# A nanobody against a cyanobacterial integrase/recombinase

The target is an integrase/recombinase from Cyanophyceae, possibly a single domain of it.

Target sequence: MKVNRHGRAKILTLQEIQLIFNQGFQNGRDRTIFGVCLFSACRIRECCTLFTQDIYTPKGNVRPRLVIRKANTKGKLATRSIPVIEDLRRLLVEYYPMAGDVYLFPGRSDGHISEDSAARILRTACKQVEIIGVSTHSFG

Starting nanobody: QVQLQESGGGLVQAGGSLRLSCAASGSIDSNSIWTWYRQAPGKQREWVATMKKDVYINYASSVEGRFTLSRDNAKNTVYLQMNSLKPEDTAVYYCNLKQDNKYYWGQGTQVTVSS

In silico complex, binder last:
Amino acid sequence: MKVNRHGRAKILTLQEIQLIFNQGFQNGRDRTIFGVCLFSACRIRECCTLFTQDIYTPKGNVRPRLVIRKANTKGKLATRSIPVIEDLRRLLVEYYPMAGDVYLFPGRSDGHISEDSAARILRTACKQVEIIGVSTHSFG
Amino acid sequence: QVQLQESGGGLVQAGGSLRLSCAASGSIDSNSIWTWYRQAPGKQREWVATMKKDVYINYASSVEGRFTLSRDNAKNTVYLQMNSLKPEDTAVYYCNLKQDNKYYWGQGTQVTVSS
């Protein structure tokens, strides 16, 4: 999965990103997790802890800006507001029926997906398309 | 408690049309989310279209302009009108209903588009 001897994850080319997204991820949830990381430059922990109400309106429309709450940011210093670009909006439109009531990416026991589960998802997708040296840091 | 039954699949020539139905039994909330997915042999299940009431209807780009969702609230049924069908649309089509944080699935209906 990760092989950088200096602790740095592989820097992905556009073609490698397209391959992972189009052929590597097994479903829309997995694609959407890493789509948020990629298109919003969010750390994986920030992506895993997103709230549904910060992404979708009550009617189900994707909000034009993605909010990462102060409690979920590194250092807990400030709320971040990031524009949702069209590629991300399309992923979120597809994802909407899978979103949790509270957390965008639900996990076990009313929680959110763990960072370990997200890492396993990425590892599986990269293996599917034979790309090595990728970690969750490659997306964020 | 809720059961879904898809119907309307079959064999059709390229360029043809089919209308799929998904009928729900039981108590259905008008705010429930209806979704069509499809899965071709050896491929991942793919999102096709989602509907919530009259205010939220969205399609995958691969089917937009060719497929149309509609509903009949009196019959608790949603329809997927599929026009200008292509061999690439060949798949088992699944209906999903999300209600009260539960997901209900039909057993699927086969659509086969011959070239």

The target's site combines helical residues (Arg31, Val93, Glu94 and Tyr96 to Met98) with loop residues (Phe25 to Asn27, Pro58 to Asn61, Ala99 and Asp101). The nanobody meets it with its framework and all three binding loops, CDR1 to CDR3. Numbering is sequential along each chain, with no antibody scheme.

All structures and binding effects here come from computation rather than measurement. Each candidate makes changes to the parent, the best nanobody so far, and is compared with it.

## The loops around the target's Pro97

How would you characterise the impact on the bound state of aspartate in place of Ile33 and glutamine in place of Tyr103?

Result: The bound state is predicted to be greatly destabilised, with no reliable pose. In the parent, Ile33 of CDR1 rests against the target's Tyr96 and Pro97, and Tyr103 of CDR3 hydrogen-bonds to the Pro97 backbone. A charge probably suits those rings poorly, though either change could be responsible.

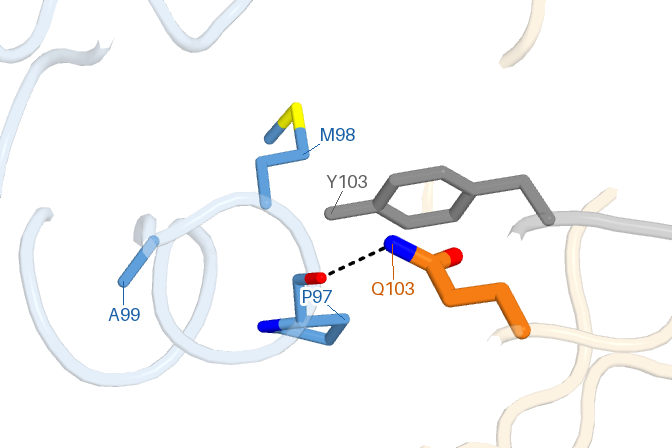
Glutamine in place of Tyr103 near target Pro97, Met98 and Ala99, with the old side chain gray, the new one orange and target residues blue. Dashes in these pictures mark polar contacts in a single prediction; the discussion ignores those that don't recur across predictions.

Good or bad for binding: arginine in place of Lys98 and glycine in place of Asn101, both in CDR3?

Result: Very bad, by prediction, and no dependable complex forms. The parent's Lys98 hydrogen-bonds to the target backbone at Pro97 and Ala99, while its Asn101 bonds to the target's Asp101. Arginine keeps the charge, but its broad tip may fit poorly, and glycine has no side chain to offer.

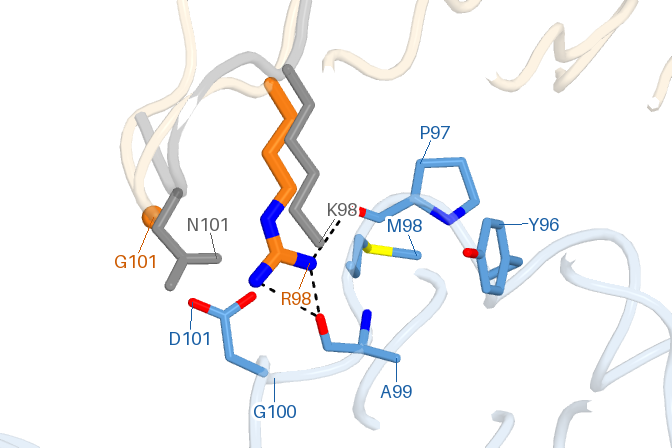
Arginine in place of Lys98 and glycine in place of Asn101, beside target Tyr96 to Asp101.

Might you tell me whether tryptophan in place of Tyr56 and alanine in place of Lys98 make this a weaker binder?

Result: Yes, a much weaker one is predicted, and its placement is uncertain. Tyr56 of CDR2 lies against the target's Gly60 and Tyr96, where a larger ring may be crowded. Alanine cannot make the lysine's hydrogen bonds.

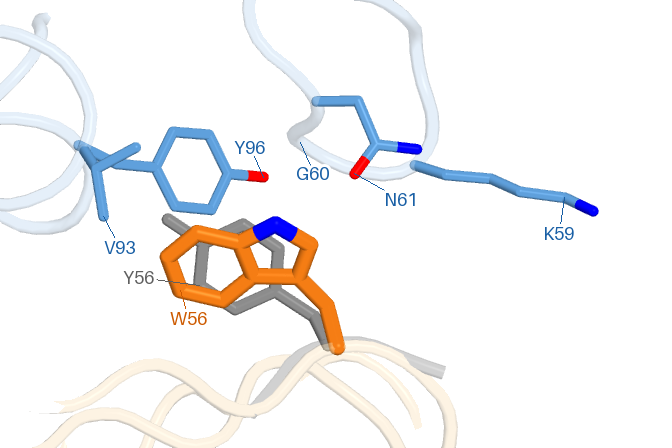
Tryptophan in place of Tyr56, laid onto the parent's pose near target Gly60 and Tyr96.

## CDR2 and the target's Val93 and Tyr96

Do phenylalanine in place of Tyr56 and glycine in place of Asn58 bring about stronger binding than the parent's?

Result: No, predicted binding weakens sharply, leaving no trustworthy pose. Phenylalanine keeps the ring and drops only the hydroxyl. Glycine removes the side chain that touches the target's Val93 and may loosen CDR2, but the two effects cannot be separated.

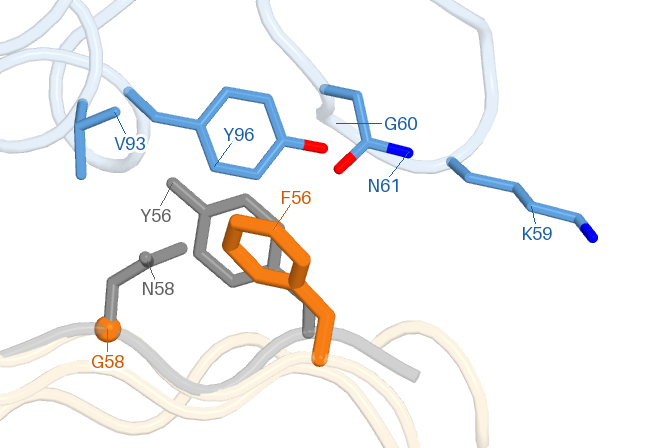
Phenylalanine in place of Tyr56 and glycine in place of Asn58, laid onto the parent's pose near target Gly60, Val93 and Tyr96.

Is the candidate with leucine in place of Lys52 and valine in place of Tyr103 predicted to strengthen or weaken binding?

Result: Predicted to weaken it greatly, with no settled complex. Lys52 of CDR2 hydrogen-bonds to the target's Tyr96, and Tyr103 to the target's Pro97 backbone. Neither hydrocarbon replacement can make such a bond, which plausibly contributes.

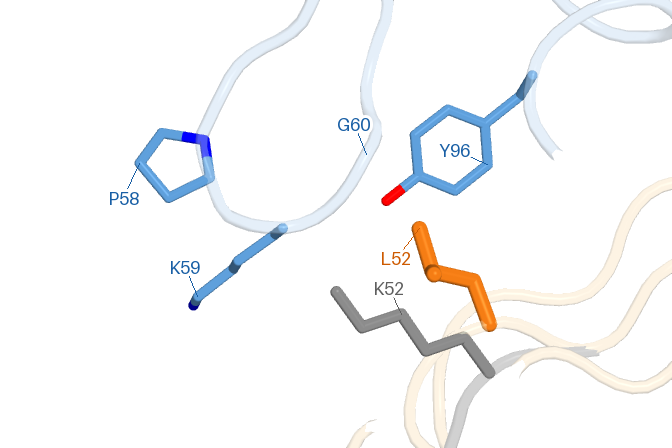
Leucine in place of Lys52, laid onto the parent's pose near target Pro58, Lys59 and Tyr96.

How would you characterise the impact of tryptophan in place of Ile33 and tyrosine in place of Lys52?

Result: The modelled bound state is severely destabilised, and the nanobody finds no clear position. Both original residues contact the target's Tyr96, so two bulky rings may overcrowd it. The lysine's positive charge also goes.

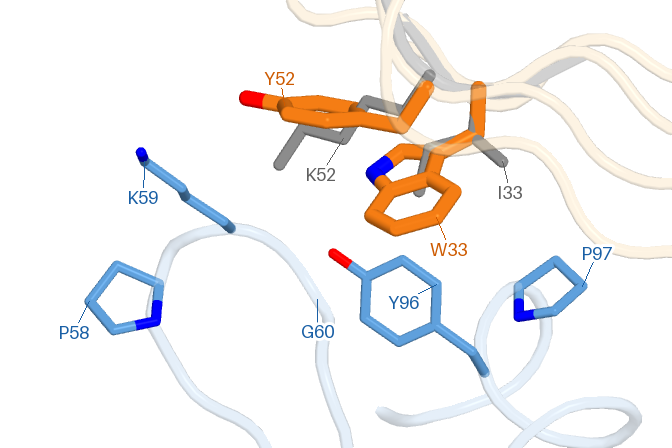
Tryptophan in place of Ile33 and tyrosine in place of Lys52, laid onto the parent's pose near target Tyr96 and Pro97.

Good or bad for binding: tyrosine in place of Thr50 and asparagine in place of Tyr56, both in CDR2?

Result: Good, by prediction, and this candidate becomes the parent. Thr50 only grazes the target's Pro97, whereas Tyr50 lies against Val93, Tyr96 and Pro97 and hydrogen-bonds to the Val93 backbone. Asn56 gives up the old ring's contact with the target's Tyr96, but still touches Gly60 and bonds to the backbone of Lys59 and Gly60. A ring seems to suit the helix and a small polar group the loop, although neither change is tested alone.

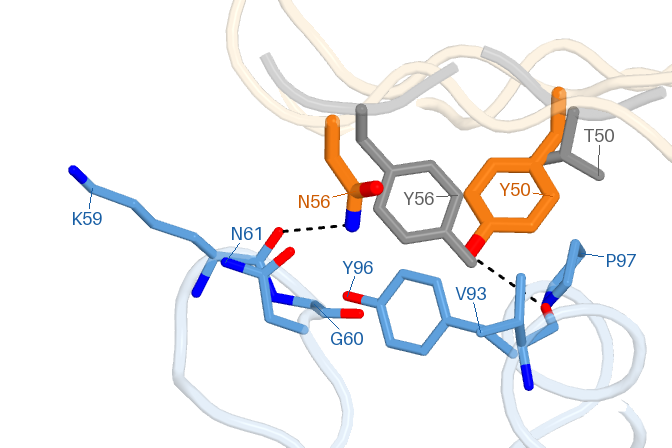
Tyrosine in place of Thr50 and asparagine in place of Tyr56, with target Lys59, Gly60, Val93, Tyr96 and Pro97.

## CDR1 and CDR3 at the end of the target helix

Would you say that leucine in place of Ile33 and valine in place of Tyr103 make this a weaker binder?

Result: Yes, a weaker binder is predicted. Leu33 keeps the isoleucine's packing against the target's Tyr96 and Pro97. Val103 loses the hydrogen bond to the target's Pro97 backbone and makes no lasting contact, so the short valine is the likelier cause.

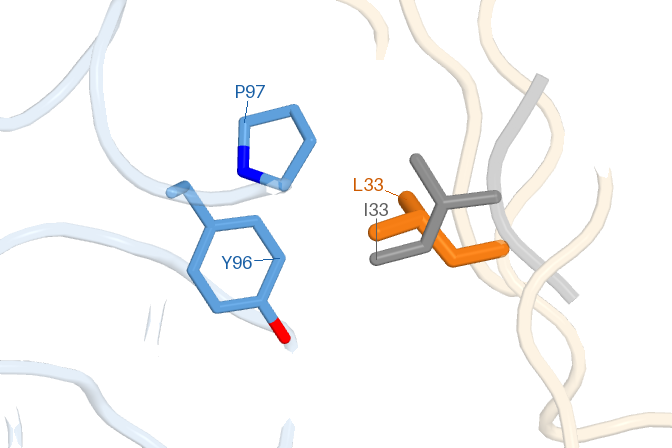
Leucine in place of Ile33, beside target Tyr96 and Pro97.

Do phenylalanine in place of Thr35 and proline in place of Lys98 bring about stronger binding than the parent's?

Result: No, computed binding is far weaker, without a credible pose. Thr35 of CDR1 just brushes the target's Pro97, and there may be no room for a ring. Proline forfeits the lysine's bonds to the target's Pro97 and Ala99 and may distort CDR3.

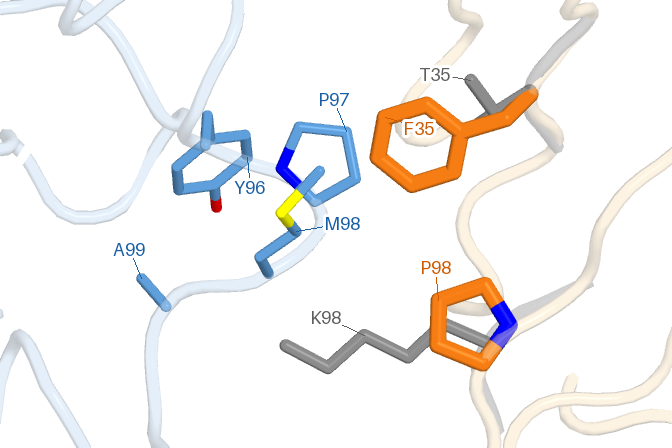
Proline in place of Lys98 and phenylalanine in place of Thr35, laid onto the parent's pose near target Tyr96 to Ala99.

Is the candidate with threonine in place of Tyr50 and phenylalanine in place of Tyr103 predicted to strengthen or weaken binding?

Result: Predicted to weaken it greatly, and no pose is reliable. Threonine gives up the ring and the bond to the target's Val93, while phenylalanine lacks a hydroxyl to offer the target's Pro97. The starting design holds a pose with Thr50, but it also has Tyr56, so perhaps the target's Tyr96 needs one of these two rings.

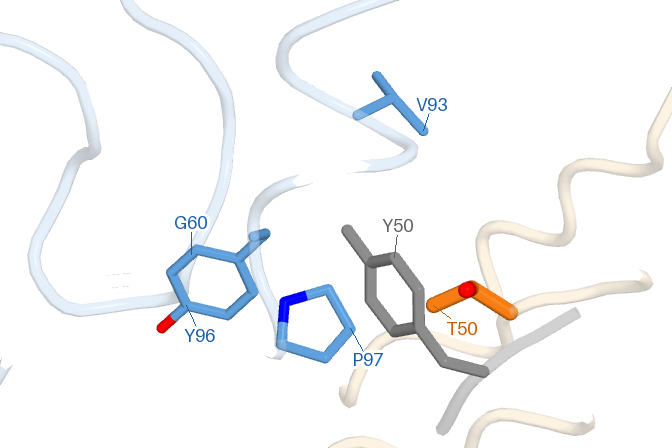
Threonine in place of Tyr50, near target Val93, Tyr96 and Pro97.

## CDR2 between the target's helix and loop

How would you characterise the impact of isoleucine in place of Tyr50 and valine in place of Lys52?

Result: The bound state is predicted to be strongly destabilised, with its geometry left uncertain. In the parent, both residues pack against the target's Tyr96, with Tyr50 bonding to the Val93 backbone and Lys52 to Tyr96. The shorter, branched replacements make neither bond and probably reach less far.

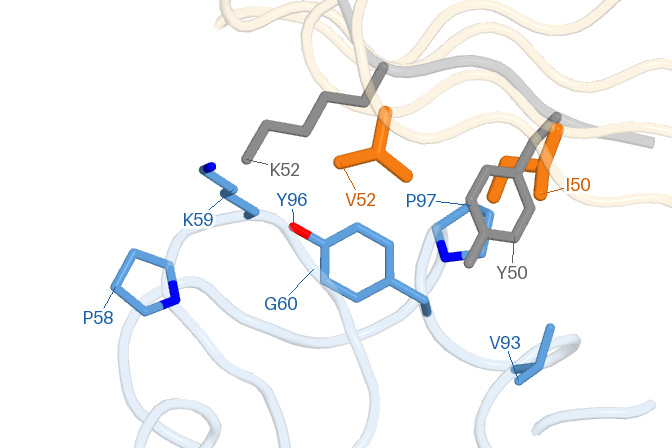
Isoleucine in place of Tyr50 and valine in place of Lys52, laid onto the parent's pose near target Val93, Tyr96 and Pro97.

Good or bad for binding: arginine in place of Lys52 and methionine in place of Tyr103?

Result: Good, in the prediction, and both changes pass into the new parent. Arg52 keeps the hydrogen bond to the target's Tyr96, adds one to the Pro58 backbone and now packs against Lys59. Its longer reach and extra donors appear to bridge helix and loop. Met103 trades the bond to the target's Pro97 for nonpolar contact with Met98, and the binder's Asn56 loses its bond to the target's Lys59. The gain belongs to the pair.

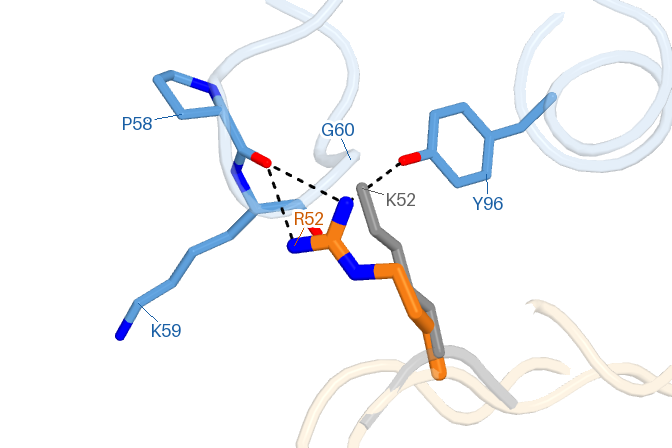
Arginine in place of Lys52, with target Pro58, Lys59, Gly60 and Tyr96.

I wonder whether proline in place of Tyr50 and glycine in place of Arg52 make this a weaker binder?

Result: Yes, far weaker in the model, with no convincing pose. The side chains that bond to the target's Val93, Pro58 and Tyr96 are gone. Proline and glycine may also unsettle the CDR2 backbone.

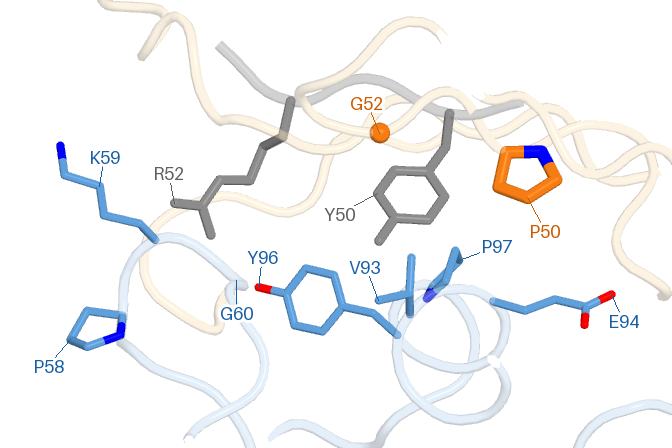
Proline in place of Tyr50 and glycine in place of Arg52, near target Pro58, Val93 and Tyr96.

Do alanine in place of Tyr50 and arginine in place of Lys98 bring about stronger binding than the parent's?

Result: No, expected binding falls steeply, and no pose can be trusted. Alanine is too small to cover the target's Val93, Tyr96 and Pro97. Arginine may again fit poorly where lysine bonds to the target's Pro97 and Ala99, but it is never tested alone.

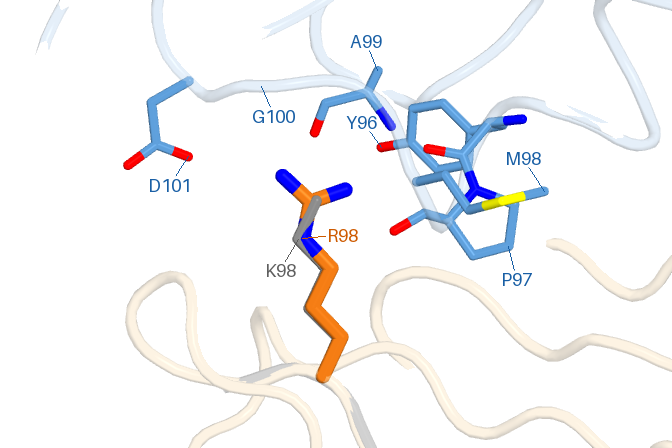
Arginine in place of Lys98, laid onto the parent's pose near target Pro97 and Ala99.

Is the candidate with leucine in place of Tyr50 and threonine in place of Asn56 predicted to strengthen or weaken binding?

Result: Predicted to weaken it greatly, and the pose shifts. Leu50 still touches the target's Tyr96 and Pro97 but loses Val93. The parent's Asn56 only skims the target's Lys59 to Asn61, and Thr56 makes no stable contact. The binder's Thr35 and Tyr37 now meet target Pro97, and its Trp47 bonds to the target's Val93 backbone. However, its Ile33 leaves target Tyr96 and Pro97, and its Gln44 loses a bond to the target's Phe25 backbone. Hydrophobic contact alone seems a poor substitute for Tyr50.

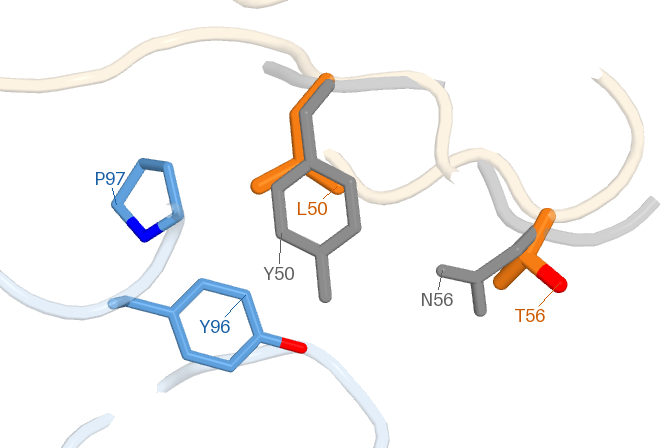
Leucine in place of Tyr50 and threonine in place of Asn56, with the parent laid onto the new pose near target Tyr96 and Pro97.

## The whole interface

The best design has tyrosine in place of Thr50, arginine in place of Lys52, asparagine in place of Tyr56 and methionine in place of Tyr103. It is predicted to bind better than the start, with moderate confidence in its interface.

Final nanobody: QVQLQESGGGLVQAGGSLRLSCAASGSIDSNSIWTWYRQAPGKQREWVAYMRKDVNINYASSVEGRFTLSRDNAKNTVYLQMNSLKPEDTAVYYCNLKQDNKMYWGQGTQVTVSS

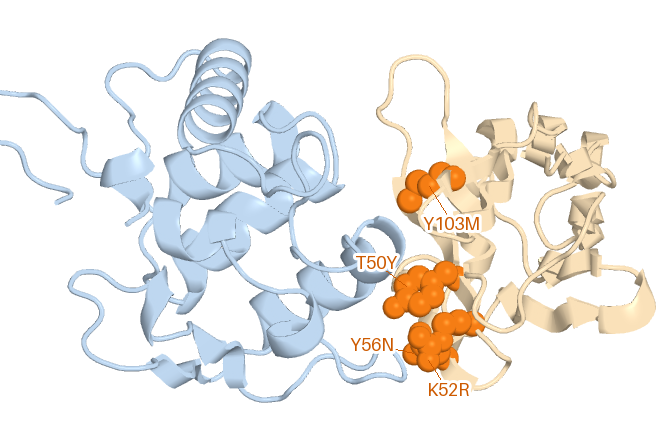
The final complex, with the target pale blue, the binder pale orange and side chains that differ from the start as orange spheres.

Because changes always come in pairs, single-position preferences are inferences. The predictions favor covering the target's Val93, Tyr96 and Pro97 with a hydrogen-bonding ring, the binder's Tyr50, and a medium hydrophobic side chain, its Ile33. They favor long, positive donors aimed at the target backbone: Arg52 towards Pro58, and Lys98 towards Pro97 and Ala99.

Binder position 103 appears to need enough reach, as methionine has for the target's Met98, while a small polar residue serves at 56 alongside Tyr50. The binder's Gln44 (against target Phe25, Gln26 and Arg31), Trp47 (Glu94), Asn58 (Val93) and Asn101 (Asp101) complete the interface.

The predictions argue against replacing Lys98 or Tyr50, and against charge or great bulk at 33, uncharged residues at 52 and valine at 103.